# Antibody Fv designs against Planctomycetia acylphosphatase

Target, acylphosphatase from Planctomycetia: MNMSEKIRVKAIYNGTVQGVGFRATTAMLAENAGVTGTVRNLPDGSVELVAEGWPGDVDAYLDRIAEQLRHRIDTVDLRRGPATDEFDRFRIAY

Starting Fv, numbered sequentially along each chain: VH: QVQLVQSGAEVQKPGASVKVSCKASGYTLTYYEINWVRQATGQGLEWMGWMIFVISKPGYAQKFQGRVTLTRNTSISTAYMELTSLRSEDTAVYYCATIELTEENPHKYFQYWGQGTLVTVSS VL: DIQLTQSPSSLSASVGDSVTITCRASQGINNELAWYQQRPGKVPEVLIYAASTLQSGVPSRFSGSGSGTDFTLTISSLQPEDVATYYCQKLNNPPYTFGQGTRLEIK

This is the structural model for those sequences.
Amino acid sequence: MNMSEKIRVKAIYNGTVQGVGFRATTAMLAENAGVTGTVRNLPDGSVELVAEGWPGDVDAYLDRIAEQLRHRIDTVDLRRGPATDEFDRFRIAY
Amino acid sequence: QVQLVQSGAEVQKPGASVKVSCKASGYTLTYYEINWVRQATGQGLEWMGWMIFVISKPGYAQKFQGRVTLTRNTSISTAYMELTSLRSEDTAVYYCATIELTEENPHKYFQYWGQGTLVTVSS
Amino acid sequence: DIQLTQSPSSLSASVGDSVTITCRASQGINNELAWYQQRPGKVPEVLIYAASTLQSGVPSRFSGSGSGTDFTLTISSLQPEDVATYYCQKLNNPPYTFGQGTRLEIK
């Protein structure tokens, strides 16, 4: 178990994800979720989320995003790696 | 290493349904794409569909649209494939396989395969 | 949908030979192609991904090349344990279609 190490997840959400409150919702769900990172719109119409935290916290955070936003998401590309600790909070980035 | 364990062999009659399970032992499937592939005796590999595990969003090969349903249970790290309206030509070994993506290795391939589940459809 | 055609459908060669299997995609898939080996009675196992990257633990006599539409798997010194059916697979976007397979036998 790698429960003693923080992880980093990069998620690229595709679908009807821009201009629909997606970033605001993901940032709200990050409050008290134990995650740091960013969410931003990409030029191709997708949304990029980067989240870091303990594996259980990040997993729960991603599940809550899916629960609230599944109807907007057509696909997601998820990539996991070790945390970089580059974030001190969760922010919307531009 | 991910180990995928599938449910046991099935014998079914035409018109029935079958549901095959695929369980990841000791791992969460959150970061995986789960794929289903079948192989009739002496035949090639045939992709049936996939599911993005974390959002429970399935996609199906056109041939199986309407007959296959992919589902999952996150608490026991298990994916399911259900095939309905079985015909004799559905007799095959059914495999689950996973794609895991990391920032260091972004390329897709079916890295881990279940052991296969033989489904026999006979009158 | 993008079709994959393998050539030849089957081949027979001697231990020590160099053999080549080709896979042609009906449309470009960049380098998003994998090769699998299925030994008799076994589950498929990946040999090569991203057209040319050798999977960890796979013998170096296996190599892959190509991009776009034309791809090649080469076994440079055939061994008895290489008796198998070989499949290419596109991974660019679903559907993740397989080629029809190439059956390799030892004379």

All structures and binding effects described here were predicted from computer-generated interfaces, and none was measured.

Step 1. With VH lysine 57 changed to tryptophan, the binder was predicted to outperform the starting design by a wide margin. The start had no reliable binding position, whereas Trp57, in CDR-H2, settled against the target's Ala66, Arg70, Ile73 and Val76, where a helix leads through a loop into a strand. The broad indole ring probably covered this largely nonpolar patch better than a flexible, charged lysine could. This became the best design so far.

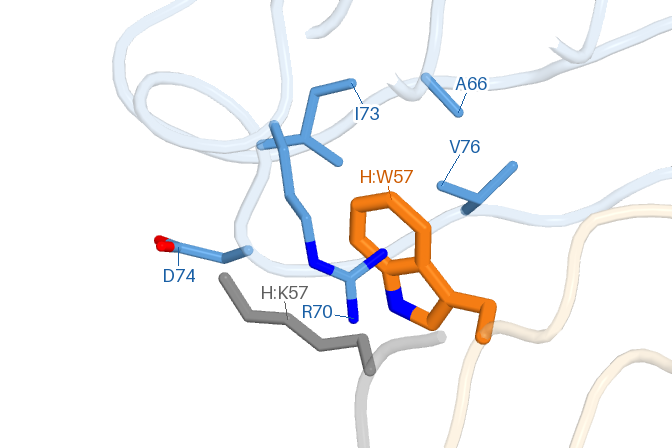
VH lysine 57 to tryptophan near target Ala66, Arg70, Ile73 and Val76, with the old side chain gray, the new one orange and the target's residues blue. Dashes in these pictures mark polar contacts in a single prediction; only those that persist from model to model count as bonds in the text.

Step 2. With VH glutamate 103 changed to aspartate, the binder appeared in the model to underperform the best design so far. Glu103, in CDR-H3, had formed a salt bridge with target Arg8, packed against Arg79 and shared a backbone hydrogen bond with Arg80. Asp103 only grazed target Arg79, Arg80 and Gly81. It kept the charge but, one carbon shorter, seemed to lack the reach. Glu103 stayed.

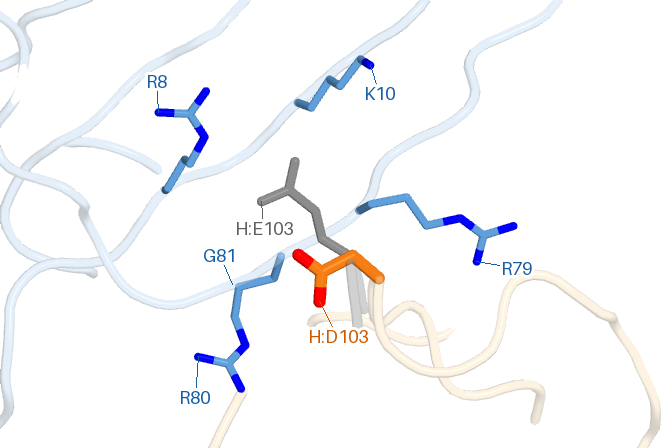
VH glutamate 103 to aspartate beside target Arg8 and Arg79 to Gly81.

Step 3. Changing VH tyrosine 31 to histidine, isoleucine 52 to valine and threonine 102 to valine gave what was probably a much worse binder, by prediction. Tyr31, in CDR-H1, had lain against target Ile7, Val9, Asp59, Leu62, Leu78 and Arg80 and hydrogen-bonded to Asp59. Ile52 had rested on target Val76, while Thr102 had only brushed Arg79 and Arg80. The variant could not be placed with confidence and was dropped. Tyr31 had the most to lose, but the three effects could not be separated.

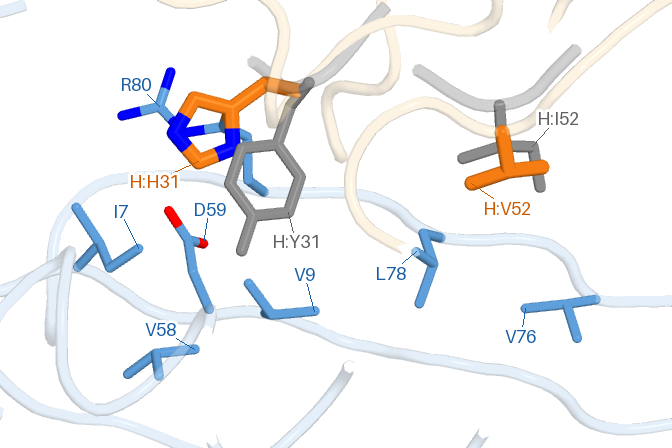
VH tyrosine 31 to histidine and isoleucine 52 to valine, with target Ile7, Val9, Asp59, Val76, Leu78 and Arg80.

Step 4. When it came to VH isoleucine 55 to threonine, predicted binding got worse. Ile55, in CDR-H2, had spanned Leu62 and Ala66 on the target helix, but Thr55 reached only Ala66. VH Tyr31 also lost target Leu62 and VH Trp57 lost Ala66, suggesting that the smaller, more polar side chain loosened the surrounding hydrophobic cluster. A new salt bridge from VH Glu100 to target Arg80 did not compensate, and Ile55 was retained.

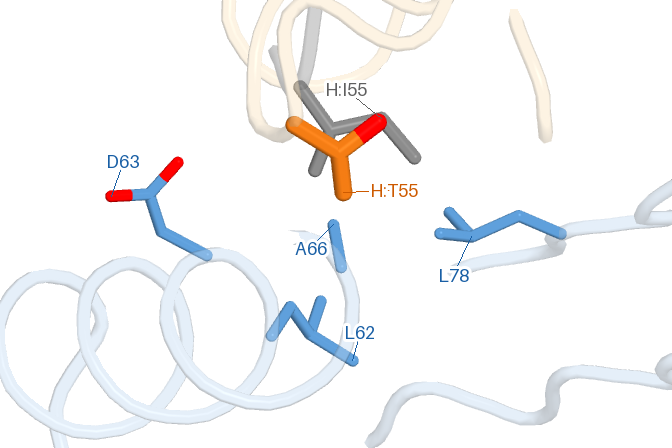
VH isoleucine 55 to threonine beside target Leu62, Asp63, Ala66 and Leu78.

Step 5. With VH threonine 28 changed to asparagine, tryptophan 50 to methionine and valine 54 to isoleucine, the binder was predicted to roughly match the best design so far. Positions 28 and 50 gave up faint contacts with target Met1 and Val76, respectively, and Ile54 leaned on Asp59 as valine had. VH Ile55 gained packing with target Val76, and VH Glu103 with Arg8. These shifts may have been minor or may have cancelled out. None of the substitutions was kept.

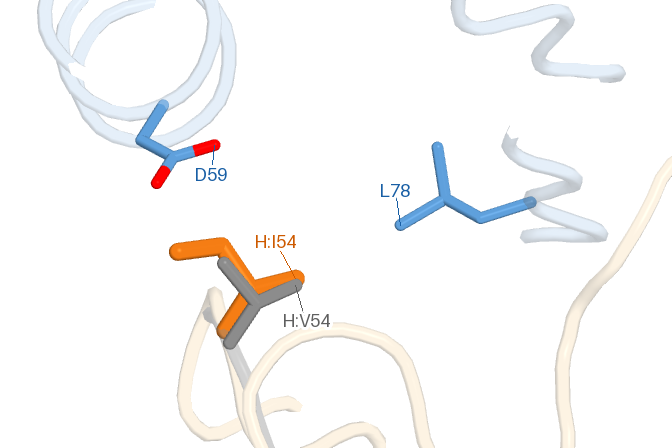
VH valine 54 to isoleucine near target Asp59 and Leu78.

Step 6. With VH tyrosine 31 changed to serine, the binder appeared in the model to fall far short of the best design so far. No dependable binding position remained. Serine has a hydroxyl but no ring, so it presumably could neither fill the nonpolar space among target Ile7, Val9, Leu62 and Leu78 nor carry that hydroxyl out to Asp59. Tyr31 stayed.

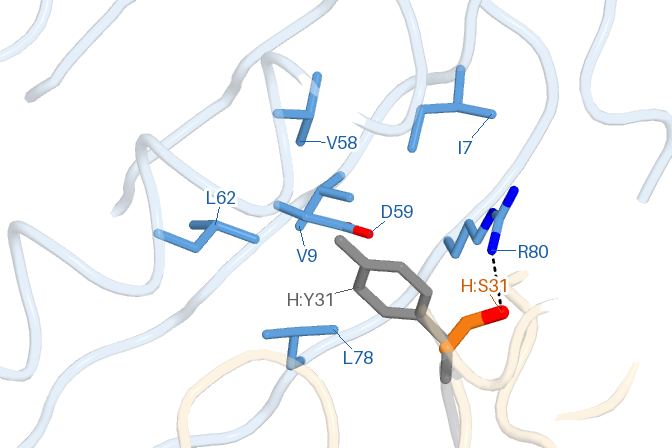
VH tyrosine 31 to serine among target Ile7, Val9, Asp59, Leu62, Leu78 and Arg80.

Step 7. Combining VH tyrosine 31 to serine, serine 56 to asparagine and proline 58 to threonine was predicted to make a much worse binder. Ser56 and Pro58 had sat at the fringe of target Arg70, and the variant had no convincing placement. Because Ser31 alone had done the same, this showed only that the two CDR-H2 substitutions did not rescue it. All three were discarded.

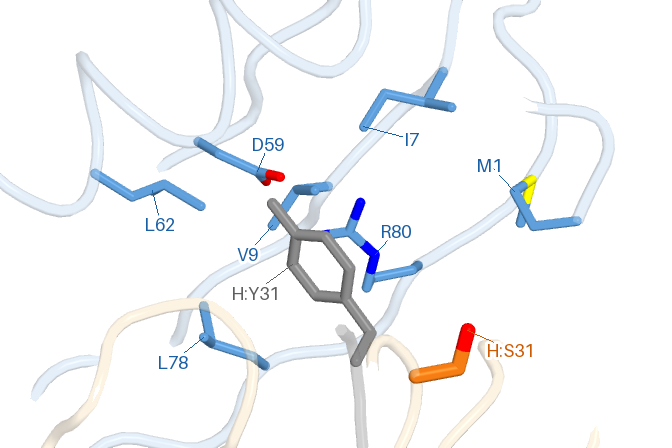
VH tyrosine 31 to serine, shown with target Met1, Ile7, Val9, Asp59, Leu62, Leu78 and Arg80.

Step 8. As for VH lysine 108 to glutamine, computed binding got much worse. Lys108, in CDR-H3, had formed a salt bridge with target Asp77 despite lying near the like-charged Arg79. Neutral glutamine would remove both the attraction and the repulsion. The complex was no longer modelled with confidence, which suggested that the salt bridge mattered more. Lys108 was kept.

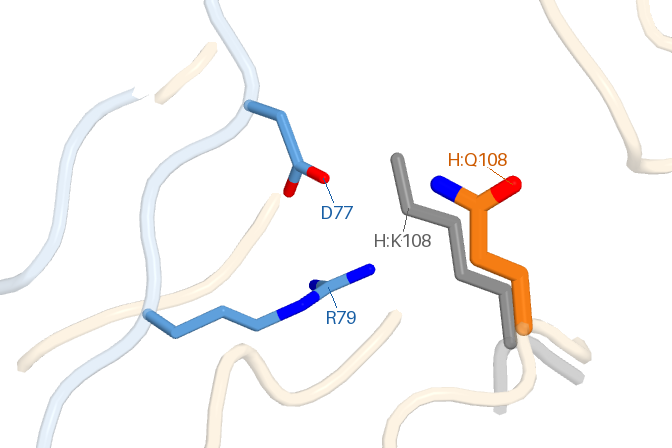
VH lysine 108 to glutamine beside target Asp77 and Arg79.

Step 9. With VH leucine 29 changed to phenylalanine, the binder was predicted to underperform the best design so far by a large margin. Leu29 had packed only against target Met1, yet the variant had no reliable placement. That contact hardly explained so large a loss, though the bulky ring may have disturbed the CDR-H1 loop carrying Tyr31. The substitution was dropped.

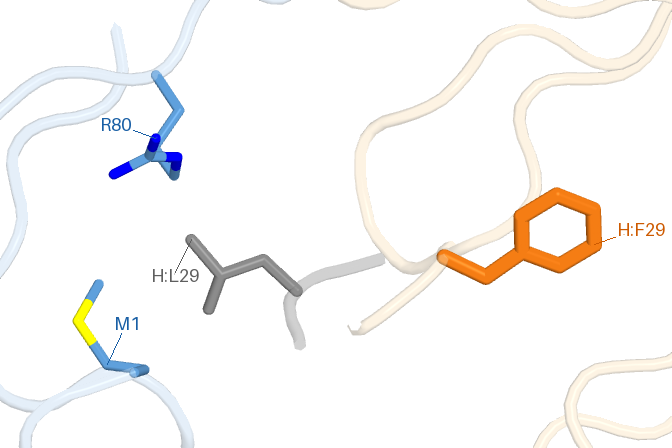
VH leucine 29 to phenylalanine, laid onto the earlier design's pose, with target Met1 and Arg80.

Step 10. With VH isoleucine 55 changed to valine, the binder appeared in the model to trail the best design so far. Val55 held target Leu62 but lost Ala66, and the salt bridge from VH Glu100 to target Arg80 again appeared without making up the difference. Since nonpolar valine fell short as threonine had, size seemed to matter here, and not polarity alone. Ile55 remained.

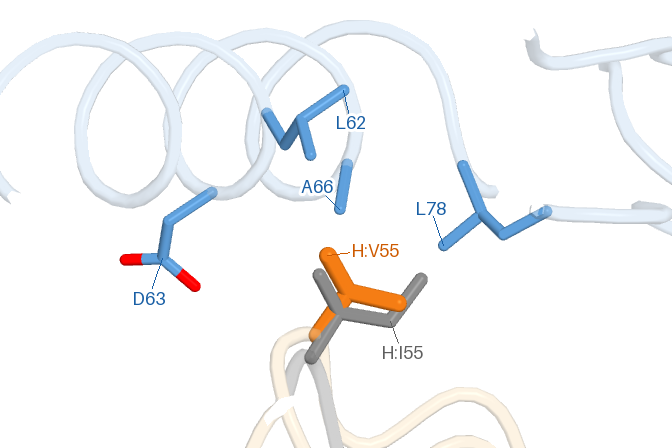
VH isoleucine 55 to valine beside target Leu62, Asp63, Ala66 and Leu78.

Step 11. Changing VH lysine 108 to proline gave a much worse binder in the prediction, with no trustworthy placement. Like glutamine, proline had no charge to offer target Asp77, and it may also have constrained the CDR-H3 backbone. The lost salt bridge was the simplest explanation for both results. Lys108 stayed.

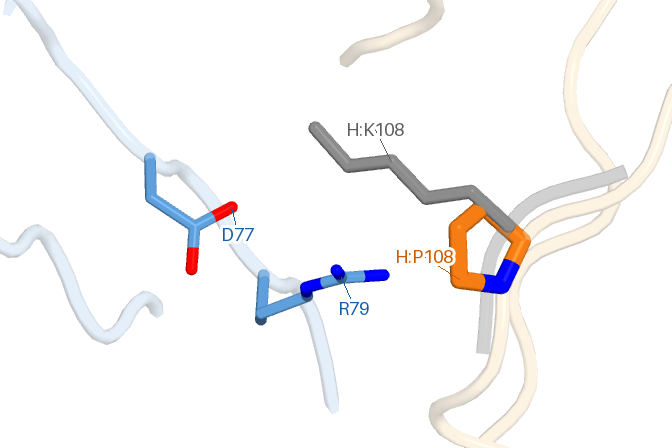
VH lysine 108 to proline, laid onto the earlier design's pose, with target Asp77 and Arg79.

Step 12. When it came to VH proline 58 to tyrosine, predicted binding got much worse. Pro58 had only skimmed target Arg70, so its contacts did not explain why the variant could not be confidently placed. Proline may have held the neighbouring VH Trp57 in position, or tyrosine may have been too bulky. Pro58 was retained.

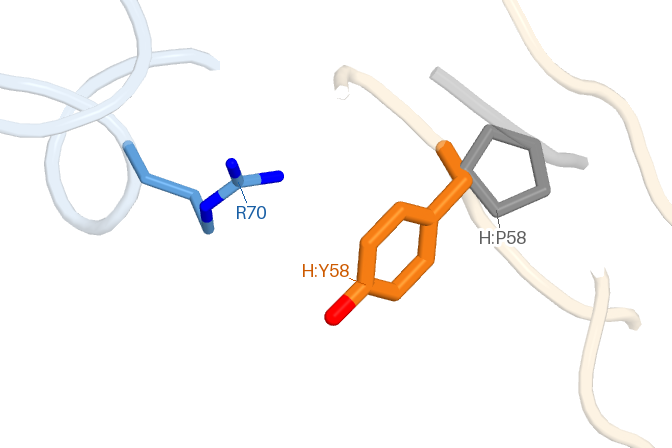
VH proline 58 to tyrosine near target Arg70.

Step 13. With VH threonine 30 changed to isoleucine, isoleucine 52 to phenylalanine and proline 106 to glutamate, the binder was predicted to do far worse than the best design so far. Thr30 had grazed target Asp59, Ile52 had packed against Val76, and the backbone of Pro106 had hydrogen-bonded to Arg79. No clear binding position survived. Crowding at 52 or a looser CDR-H3 was plausible, but no single substitution could be blamed, and none was kept.

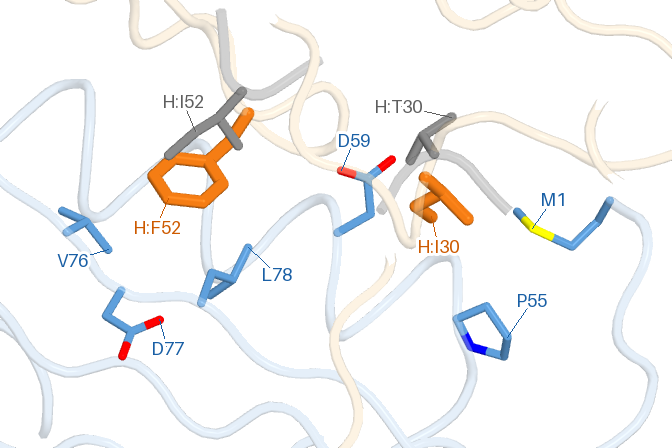
VH isoleucine 52 to phenylalanine and threonine 30 to isoleucine, with target Asp59, Val76, Asp77 and Leu78.

Step 14. With VH glutamate 103 changed to leucine, the binder appeared in the model to outbind the best design so far. Leu103 gave up the salt bridge with target Arg8 but kept the backbone hydrogen bond with Arg80, and it packed against Arg8, Lys10, Arg79, Arg80 and Gly81. Arginine and lysine have long hydrocarbon stems on which leucine can rest. Taken with the aspartate result, this suggested that packing mattered more here than negative charge. Leu103 was carried forward.

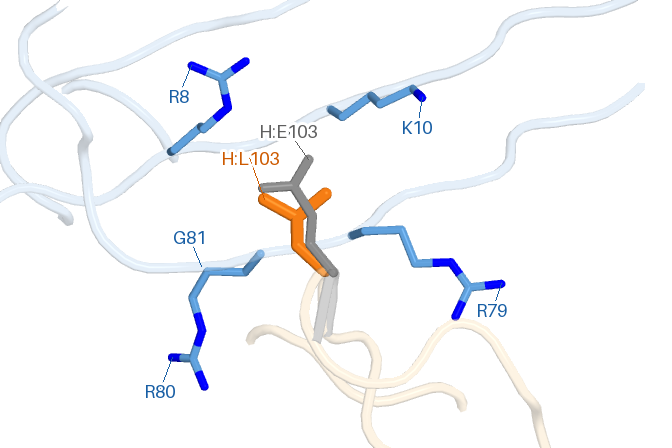
VH glutamate 103 to leucine among target Arg8, Lys10, Arg79, Arg80 and Gly81.

Step 15. Changing VH leucine 29 to glutamine, tryptophan 50 to asparagine and threonine 102 to aspartate was predicted to make a better binder. Leu29 had no persistent target contact in the Leu103 design, whereas Gln29 packed against target Arg80. Asn50 lost a faint contact with target Val76, and VH Ile55 slipped off Ala66. Asp102 only brushed target Arg79 and Arg80, as threonine had, though its charge may have suited them. The gain could not be assigned to one substitution, and all three were carried forward.

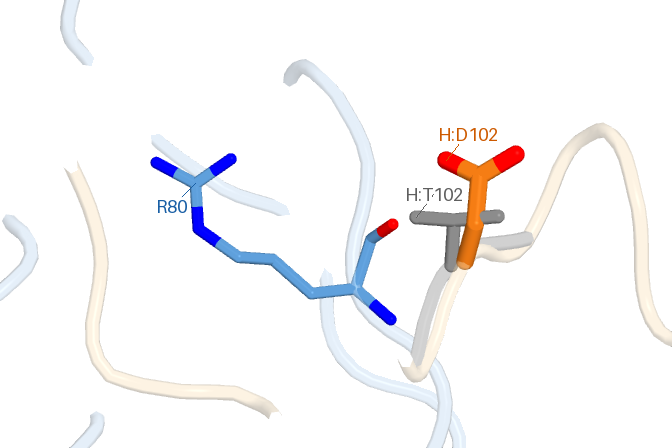
VH threonine 102 to aspartate near target Arg80.

Step 16. As for VH tyrosine 31 to asparagine, computed binding got much worse. This variant still had a modelled position, but Asn31 touched only target Arg80. The packing with Ile7, Val9, Asp59, Leu62 and Leu78 was gone, along with the hydrogen bond to Asp59. As with serine, a small polar side chain apparently could not stand in for the ring. Tyr31 stayed.

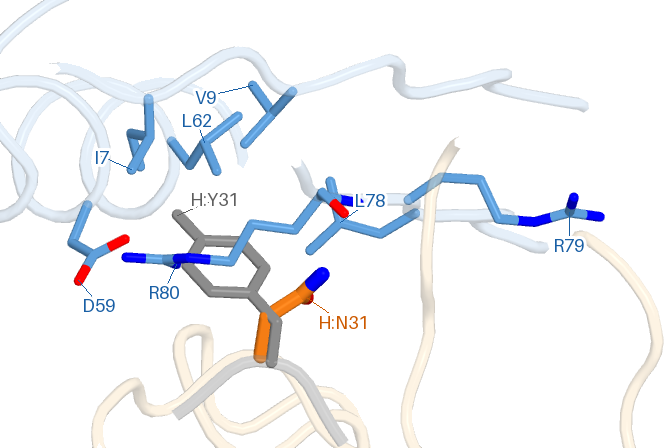
VH tyrosine 31 to asparagine among target Ile7, Val9, Asp59, Leu62, Leu78 and Arg80.

The best design overall came from step 15 and carried VH Gln29, Asn50, Trp57, Asp102 and Leu103, with VL unchanged. It had a confidently modelled interface and was predicted to bind far better than the start.

Its sequence was: VH: QVQLVQSGAEVQKPGASVKVSCKASGYTQTYYEINWVRQATGQGLEWMGNMIFVISWPGYAQKFQGRVTLTRNTSISTAYMELTSLRSEDTAVYYCATIELDLENPHKYFQYWGQGTLVTVSS VL: DIQLTQSPSSLSASVGDSVTITCRASQGINNELAWYQQRPGKVPEVLIYAASTLQSGVPSRFSGSGSGTDFTLTISSLQPEDVATYYCQKLNNPPYTFGQGTRLEIK

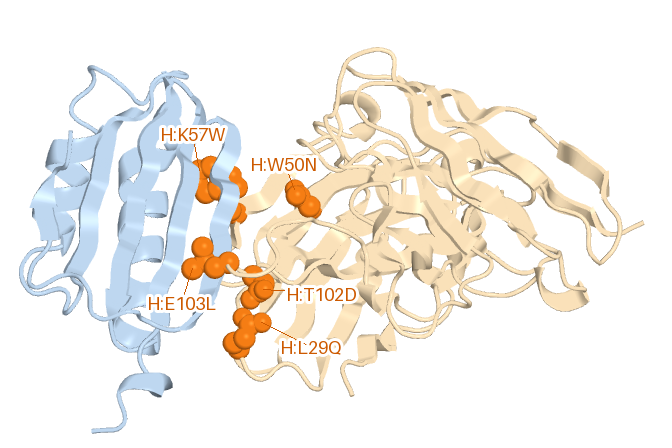
The whole final complex, with the target pale blue, the binder pale orange and the side chains that differ from the start as orange spheres.

Against this target, the predictions favored large hydrophobic side chains along the helix and its neighbouring strands. VH Tyr31 filled the space among target Ile7, Val9, Leu62 and Leu78 while hydrogen-bonding to Asp59, and VH Trp57 covered target Ala66, Arg70, Ile73 and Val76. Between them, VH Ile55 met target Leu62, VH Ile52 met Val76 and Leu78, and VH Val54 met Asp59.

Along the target strand from Asp77 to Gly81, the predictions favored backbone pairing, nonpolar packing and one well-placed charge. VH Leu101 and Leu103 made backbone hydrogen bonds with target Arg80, and VH Pro106 bonded to Arg79 through its backbone. Leucine at VH 103 was preferred to either acid despite the basic surroundings, while VH 108 appeared to need a positive charge facing target Asp77. Gln29, Asn50 and Asp102 in VH were supported only as a set.

The predictions argued against small polar residues at VH 31, shorter side chains at 55, aspartate at 103 and loss of the lysine at 108. They also disfavored phenylalanine at VH 29 and tyrosine at 58, where the original residues touched little of the target but may have shaped the loops that did.